The target is an EthD domain-containing protein from Alphaproteobacteria.

Target sequence: MPITLQVIYPASADASFDYDYYLDSHLPLVQEHWGEMIEGVEVAKGLASGPDVPPAYLVITTITFPDMETLDKAMGEAGGVIVDDVPNFTNVRPQILIGELIHG

Starting nanobody, numbered sequentially along the chain: EVQLVESGGGLVQPGGSLRLSCAASGFFFLLYPMSWVRQAPGKGLEWIGRIGILGSTDYNPSLKSLVTISRDNSKNTLYLQMNSLRAEDTATYYCARVLGGYEDPILGLNIWGQGTTVTVSS

A model of the two together, with the target as the first chain:
């Protein structure tokens, strides 16, 4: 049963996010350490939270793992390395949702 | 500033129990696996165990029956419960943050607390 790790970066007045670093350095770091364990990575950049409503979230990244055991192993093997890189592209404290992929 | 601060050490009689705490600050505690390590006087480091971000635990086989690691992510706190303590359990106990490298339980630890001393003495 696929398990998703969603890393959610809330928007705020003082939030900054380096999209070039994220795409060119951070995602390759994730692929380097987790690439053989993950089934996919999807990154959405927030556009809006309604008509003329600014996005509530700057970025939502969804990483899909085949099961919970693989997610736990991935976090233990390199989770700290990947999380330590977060200040290099954002001042935002990410929120985490661990979910079950029930359709897709 | 990233900090880990252990507490709860002290003098305990053989056969007794003790719970150590480790307060974390300055980093996203819930996203890191955490470990306990100890060092007896004049000895090297001995890995006790680790706890994953979802609460799964892995222990040094020689200590597995004596210890339980838990975490409270809402309080940014790691715990070590020790039971049936013996004189050889006298040591300084450290909590540490796991960076990676699960296959080597000590080399992957990048942030350490100052330690709390446990003395088991009759």
């Amino acid at each position: 049963m696929p398990i998703t790790l969603q890393v959610i970066y809330p928007a705020s007045a003082d939030a900054s996010f380096d999209y070039d670093y994220y795409l060119d350095s951070h995602l390759p770091l994730v692929q380097e350490h987790w690439g053989e364990m993950i089934e996919g990575v999807e990154v959405a950049k927030g556009l809006a939270s309604g008509p003329d409503v600014p996005p509530a979230y700057l970025v939502i990244t969804t990483i899909t793992f085949p099961d919970m055991e693989t997610l736990d192993k991935a976090m233990g093997e390199a989770g700290g390395v990947i999380v330590d890189d977060v200040p290099n592209f954002t001042n935002v404290r990410p929120q985490i949702l661990i979910g079950e992929l029930i359709h897709g | 500033e990233v900090q880990l601060v252990e507490s709860g050490g002290g003098l305990v009689q053989p056969g007794g129990s003790l719970r150590l705490s480790c307060a974390a600050s300055g980093f996203f505690f819930l996203l890191y696996p955490m470990s306990w390590v100890r060092q007896a006087p004049g000895k090297g480091l001995e890995w006790i165990g680790r706890i994953g971000i979802l609460g799964s635990t892995d222990y040094n086989p020689s200590l597995k029956s004596l210890v339980t690691i838990s975490r409270d992510n809402s309080k940014n706190t790691l715990y070590l419960q020790m039971n049936s303590l013996r004189a050889e359990d006298t040591a300084t106990y450290y909590c540490a943050r796991v960076l990676g490298g699960y296959e080597d339980p000590i080399l992957g630890l990048n942030i350490w607390g100052q330690g709390t001393t446990v003395t088991v003495s009759s």

All structures and binding effects here are computed, not measured.

Would Gly100Ser strengthen the binder's grip? This CDR3 glycine only grazes the target's Gly76, Glu77 and Ala78.

No, the predicted grip weakens, and the parent sequence stays. The mutant has no reliable bound model, so contacts cannot explain the loss.

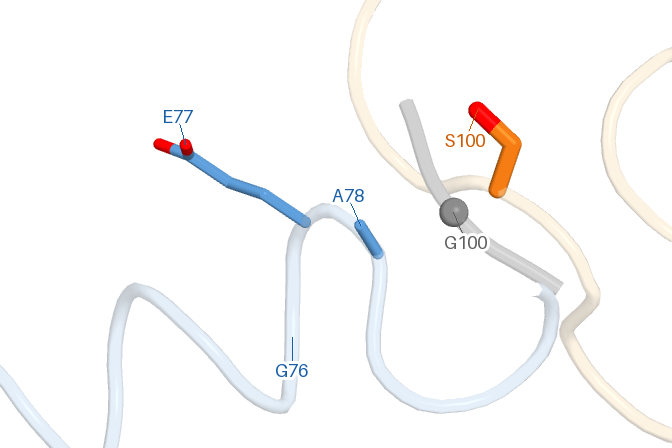
Gly100Ser beside the target's Gly76, Glu77 and Ala78, with the old residue gray, the new one orange and target residues blue. Each close-up shows one of several predicted models, with close polar atoms joined by dashes; a bond that most other predictions lack is treated as absent in the text.

Is binding preserved, improved or reduced following Gly100Leu, at the same lightly touching position?

It is predicted to be reduced, so glycine remains. This mutant cannot be placed confidently on the target either, leaving the cause open.

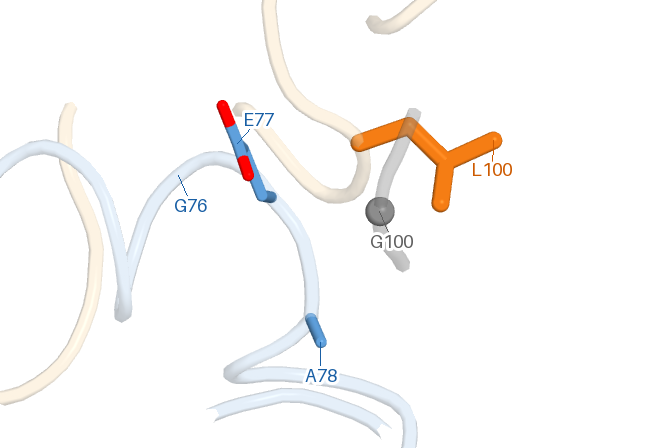
Gly100Leu near the target's Gly76, Glu77 and Ala78.

Are Phe28Arg, Tyr32Ile and Tyr102Asn together enhancing, neutral or detrimental? In CDR1, Phe28 rests against the target's Arg93 and Pro94, while Tyr32 meets target Gly80, Val83 and Asp84, hydrogen-bonding to the last. CDR3's Tyr102 lies against target Gly76.

They are computed to be detrimental and are dropped. No dependable pose emerges. Losing aromatic packing may contribute, but no single substitution can be blamed.

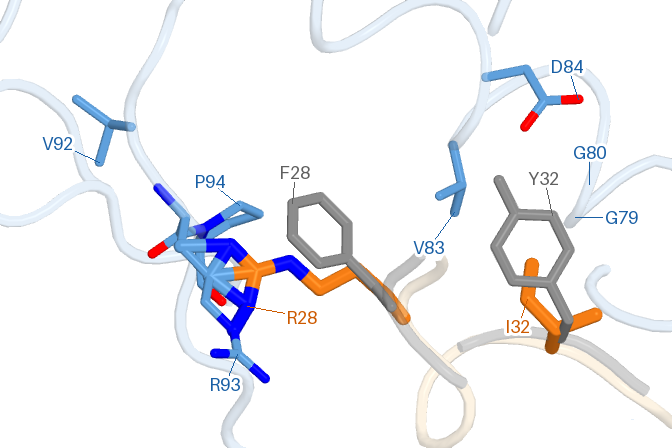
Phe28Arg and Tyr32Ile, with target residues including Val83, Asp84, Arg93 and Pro94.

Does Val98Met lose or gain affinity? This CDR3 valine just brushes the target's Gly76 and Gly80.

It loses predicted affinity and is set aside. The bound arrangement is uncertain, though the longer methionine may fit poorly at the base of the loop.

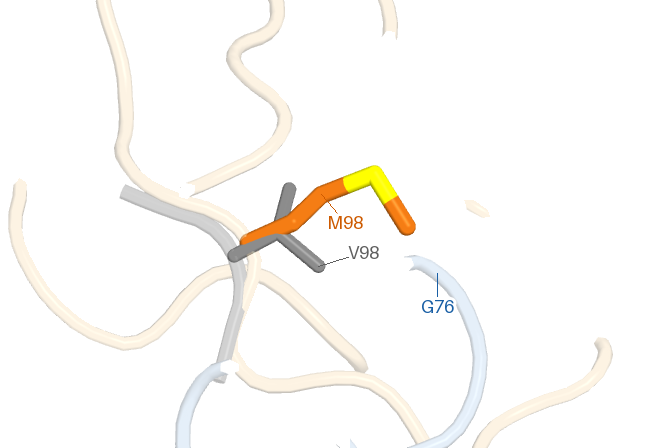
Val98Met beside the target's Gly76.

Would Leu99Lys tighten the grip? Leu99, in CDR3, packs against the target's Gly80 and Val81 and makes backbone hydrogen bonds with both.

No, modelled binding stays roughly where it was, and leucine is retained. Lysine keeps the packing and forms a salt bridge with target Asp84, but loses the hydrogen bond to Val81. The binder's Gly101 gains a backbone bond to target Gly76. These changes may cancel out.

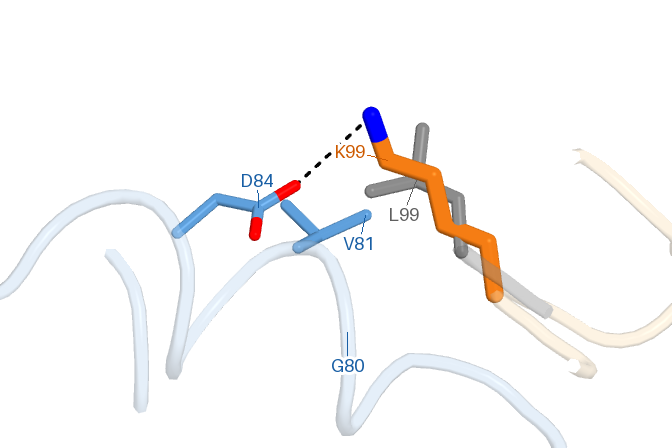
Leu99Lys with the target's Gly80, Val81 and Asp84.

Is binding preserved, improved or reduced when Tyr102Lys replaces the CDR3 ring lying against target Gly76?

It is preserved in the prediction, and the parent sequence stands. Lysine makes no lasting target contact, which suggests that the tyrosine's packing adds little.

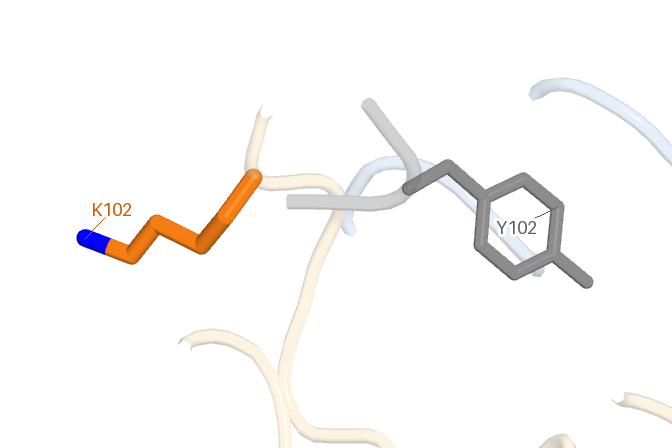
Tyr102Lys, with the old binder laid onto the new pose and no target residue near enough to draw.

Is Leu30Glu enhancing, neutral or detrimental? This CDR1 leucine makes only glancing contact with the target's Ile96.

It is predicted to be enhancing, and this mutant becomes the parent sequence. Glu30 forms a salt bridge with target Arg93. The likely benefit is that an underused hydrophobic side chain gives way to one that complements a nearby positive charge.

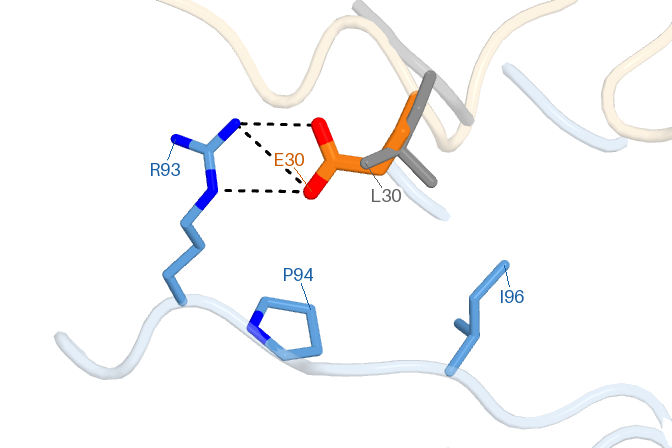
Leu30Glu with the target's Arg93, Pro94 and Ile96.

Does Gly100Trp lose or gain affinity against this new parent sequence? The glycine still just skims target Gly76, Glu77 and Ala78.

It loses computed affinity and is not kept. Tryptophan does pack against target Val81, so the contacts alone do not explain the result. Its bulky ring may be awkward to accommodate.

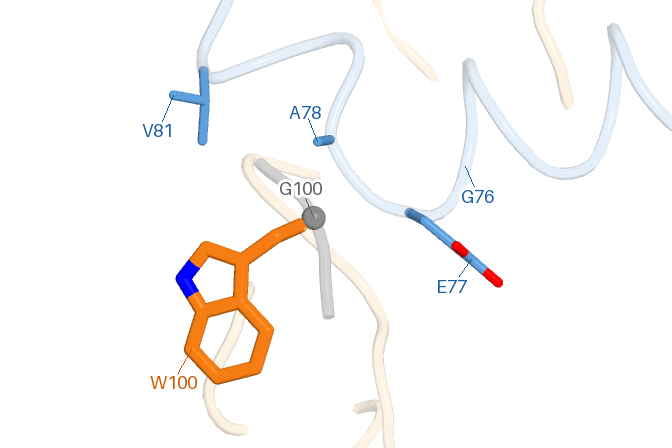
Gly100Trp among the target's Gly76, Glu77, Ala78 and Val81.

Would Glu30Arg, Tyr32Arg and Gly52Asp together strengthen binding? Glu30 pairs with target Arg93, and Tyr32 packs against target Gly80 and Val83 while hydrogen-bonding to Asp84. Gly52, in CDR2, has no consistent target contact.

No, predicted binding is far weaker, and all three are discarded. No trustworthy pose is found. Arginine at binder position 30 could repel the target's Arg93, although the other substitutions may also hurt.

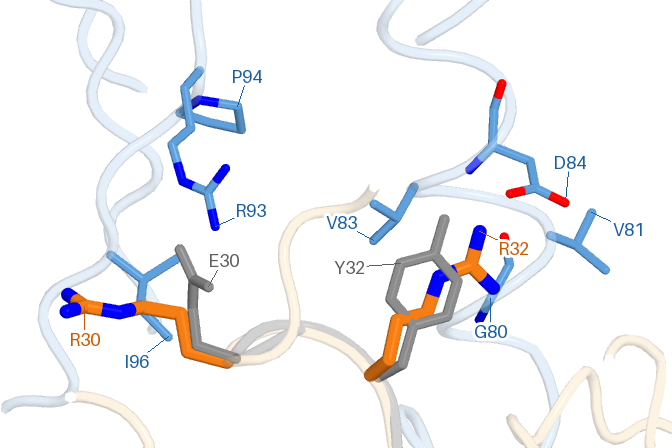
Tyr32Arg and Glu30Arg laid onto the earlier pose, near target Gly80, Val83, Asp84 and Arg93.

Is binding preserved, improved or reduced following Ser56Thr, Gly100Leu and Asn110Asp? CDR2's Ser56 hydrogen-bonds to target Asp72. In CDR3, Gly100 grazes target Gly76, Glu77 and Ala78, and Asn110 scarcely reaches target Asp84.

Predicted binding is improved, and all three join the parent sequence. Thr56 keeps the hydrogen bond, Leu100 packs against target Ala78 and Val81, and Asp110 has no stable target contact. The binder's Phe28, Leu54 and Leu99 gain packing with target Val83, Asp72 and Asp84, respectively, though Leu99 loses its backbone bond to target Gly80.

Broader packing plausibly explains the gain. Yet Gly100Leu alone lowers predicted binding in the starting design, so its effect may depend on its companions or on Glu30, and no one substitution earns the credit.

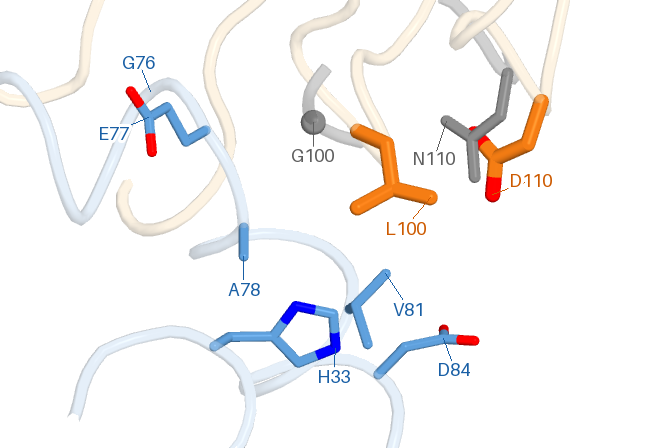
Gly100Leu and Asn110Asp, with target residues including His33, Ala78, Val81 and Asp84.

Is Phe28Ile enhancing, neutral or detrimental? The CDR1 ring now lies against the target's Val83, Val86, Arg93 and Pro94.

It is detrimental to modelled affinity, so phenylalanine stays. Isoleucine keeps Arg93 and Pro94 but loses both valines, probably because it is too small to span the patch.

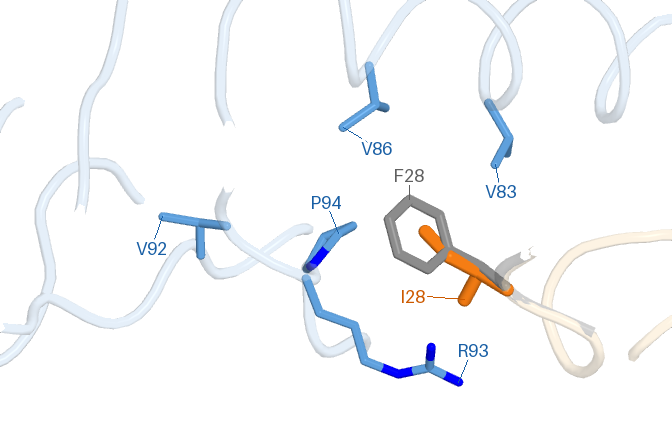
Phe28Ile with the target's Val83, Val86, Val92, Arg93 and Pro94.

Does Leu54Tyr lose or gain affinity? This CDR2 leucine nestles among the target's Met68, Leu71, Asp72 and Ile98.

It loses a great deal of predicted affinity and is rejected. Tyrosine retains only Met68 and Ile98. The binder's Leu31 and Thr56 gain some packing, but Phe28 loses target Val83 and Val86, and Asp110 comes near the like-charged target Asp84. The larger, more polar ring may fit badly and shift the whole binder.

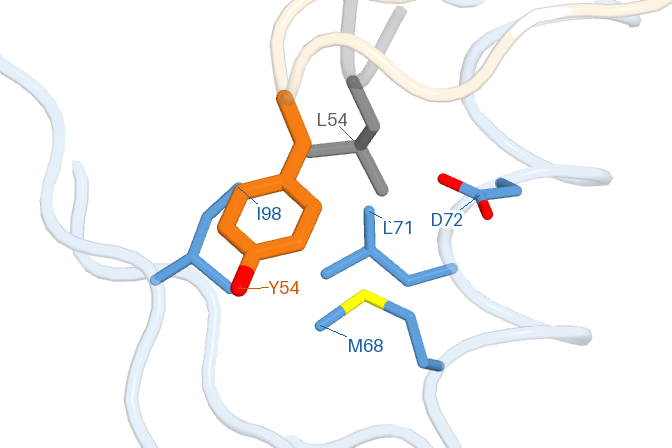
Leu54Tyr with the target's Met68, Leu71, Asp72 and Ile98.

Would Glu30Ser, Ile53Val and Leu100Tyr give a firmer grip? Glu30 pairs with target Arg93, CDR2's Ile53 rests on target Met75, and Leu100 meets target Ala78 and Val81.

No, the computed grip is much weaker, and the parent sequence is unchanged. Serine cannot form the salt bridge, but without a credible pose or separate mutants, the loss cannot be apportioned.

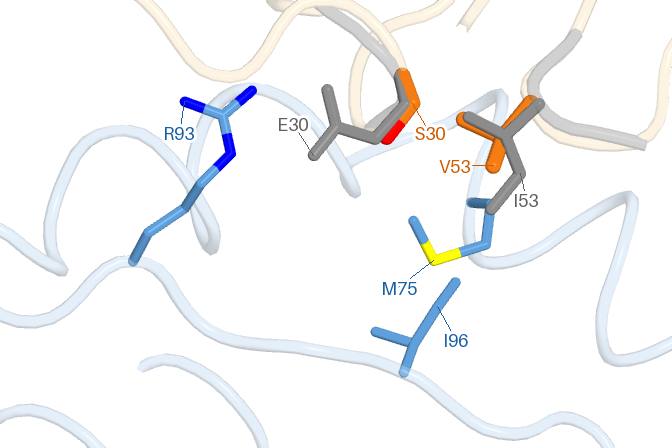
Glu30Ser and Ile53Val laid onto the earlier pose, with target Met75, Arg93 and Ile96.

Is binding preserved, improved or reduced following Val98Thr, at the CDR3 position that lightly touches target Gly76 and Gly80?

It is predicted to be sharply reduced, so valine stays. No convincing complex emerges. Since both the similarly sized but polar threonine and the longer methionine fare worse, valine may support the loop through its shape and hydrophobicity together.

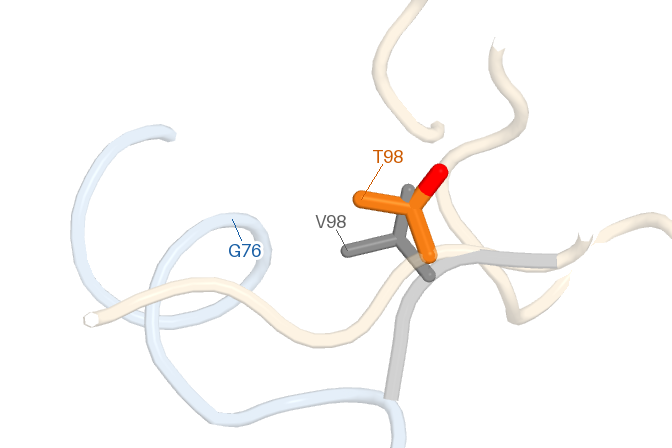
Val98Thr laid onto the earlier pose, beside target Gly76.

Are Leu31Met, Thr56Tyr and Leu99Thr enhancing, neutral or detrimental as a set? CDR1's Leu31 touches target Val83 and Ile96, and Thr56 hydrogen-bonds to target Asp72. Leu99 packs against target Gly80, Val81 and Asp84, with a backbone bond to Val81.

They are strongly detrimental to predicted affinity, and none is kept. Met31 adds contact with target Pro94, Tyr56 trades the hydrogen bond for packing against target Met68 and Asp72, and Thr99 loses Asp84. Elsewhere, the binder's Phe28 and Leu54 lose some packing, Tyr32 loses a bond to the backbone of target Asp84, and Asp110 approaches that same acidic residue. These scattered changes suggest a poorer overall fit, with no single culprit identified.

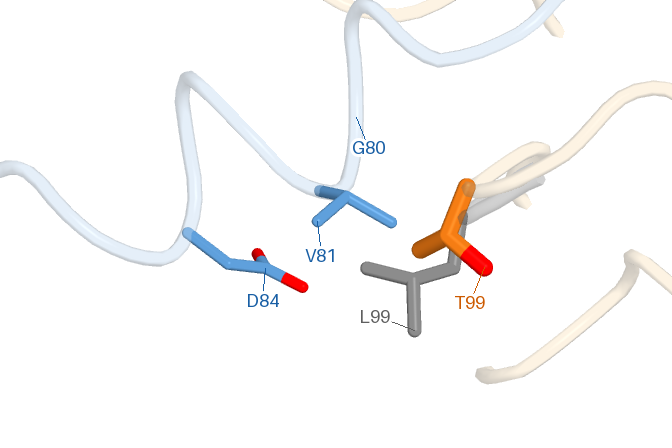
Leu99Thr with the target's Gly80, Val81 and Asp84.

Does a mutant with Glu30Asp, Leu99Lys and Leu100Trp lose or gain affinity? Glu30 bridges to target Arg93, Leu99 contacts target Gly80, Val81 and Asp84, and Leu100 sits against target Ala78 and Val81.

It is expected to lose heavily and is not adopted. Its placement is unresolved. In earlier parent sequences, Lys99 alone is about neutral and Trp100 alone is unfavorable, so the tryptophan or the shorter reach of Asp30 may matter more.

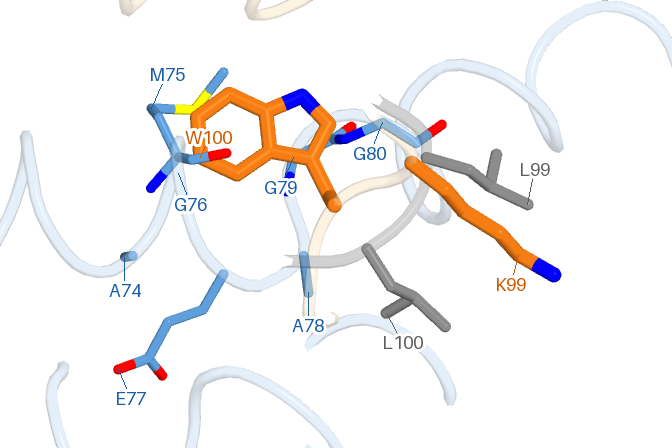
Leu100Trp and Leu99Lys laid onto the earlier pose, along target residues Ala74 to Gly80.

Which design comes out best overall?

It carries Leu30Glu, Ser56Thr, Gly100Leu and Asn110Asp. It is predicted to bind far better than the starting nanobody, with moderate confidence in the modelled interface.

Final sequence: EVQLVESGGGLVQPGGSLRLSCAASGFFFELYPMSWVRQAPGKGLEWIGRIGILGTTDYNPSLKSLVTISRDNSKNTLYLQMNSLRAEDTATYYCARVLLGYEDPILGLDIWGQGTTVTVSS

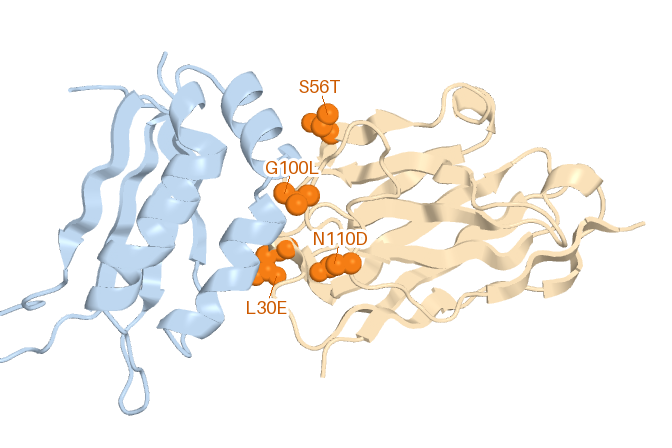
The final complex, with the target pale blue, the binder pale orange and side chains that differ from the start as orange spheres.

What does this target want from a binder?

The predictions favor closely fitted hydrophobic packing, supported by complementary charges. In CDR1, that means phenylalanine at 28 spanning target Val83, Val86, Arg93 and Pro94, and glutamate at 30 pairing with Arg93. In CDR2, it means leucine at 54 for the patch around target Met68 and Leu71, and probably a small hydroxyl side chain at 56 for target Asp72. In CDR3, valine is favored at 98, and leucine at 100 meets target Ala78 and Val81, though it succeeds only alongside other substitutions.

The binder's Leu31, Tyr32 and Ile53 add packing, Tyr32 and Arg97 engage target Asp84, and the backbones of Leu99 and Gly101 bond to target Val81 and Glu77, although the separate worth of these contacts is unknown. Binder positions 99 and 102 each tolerate lysine in the starting design.

The predictions argue against isoleucine at 28, tyrosine at 54, methionine or threonine at 98, serine or tryptophan at 100, and every tested combination that replaces Glu30 or Tyr32.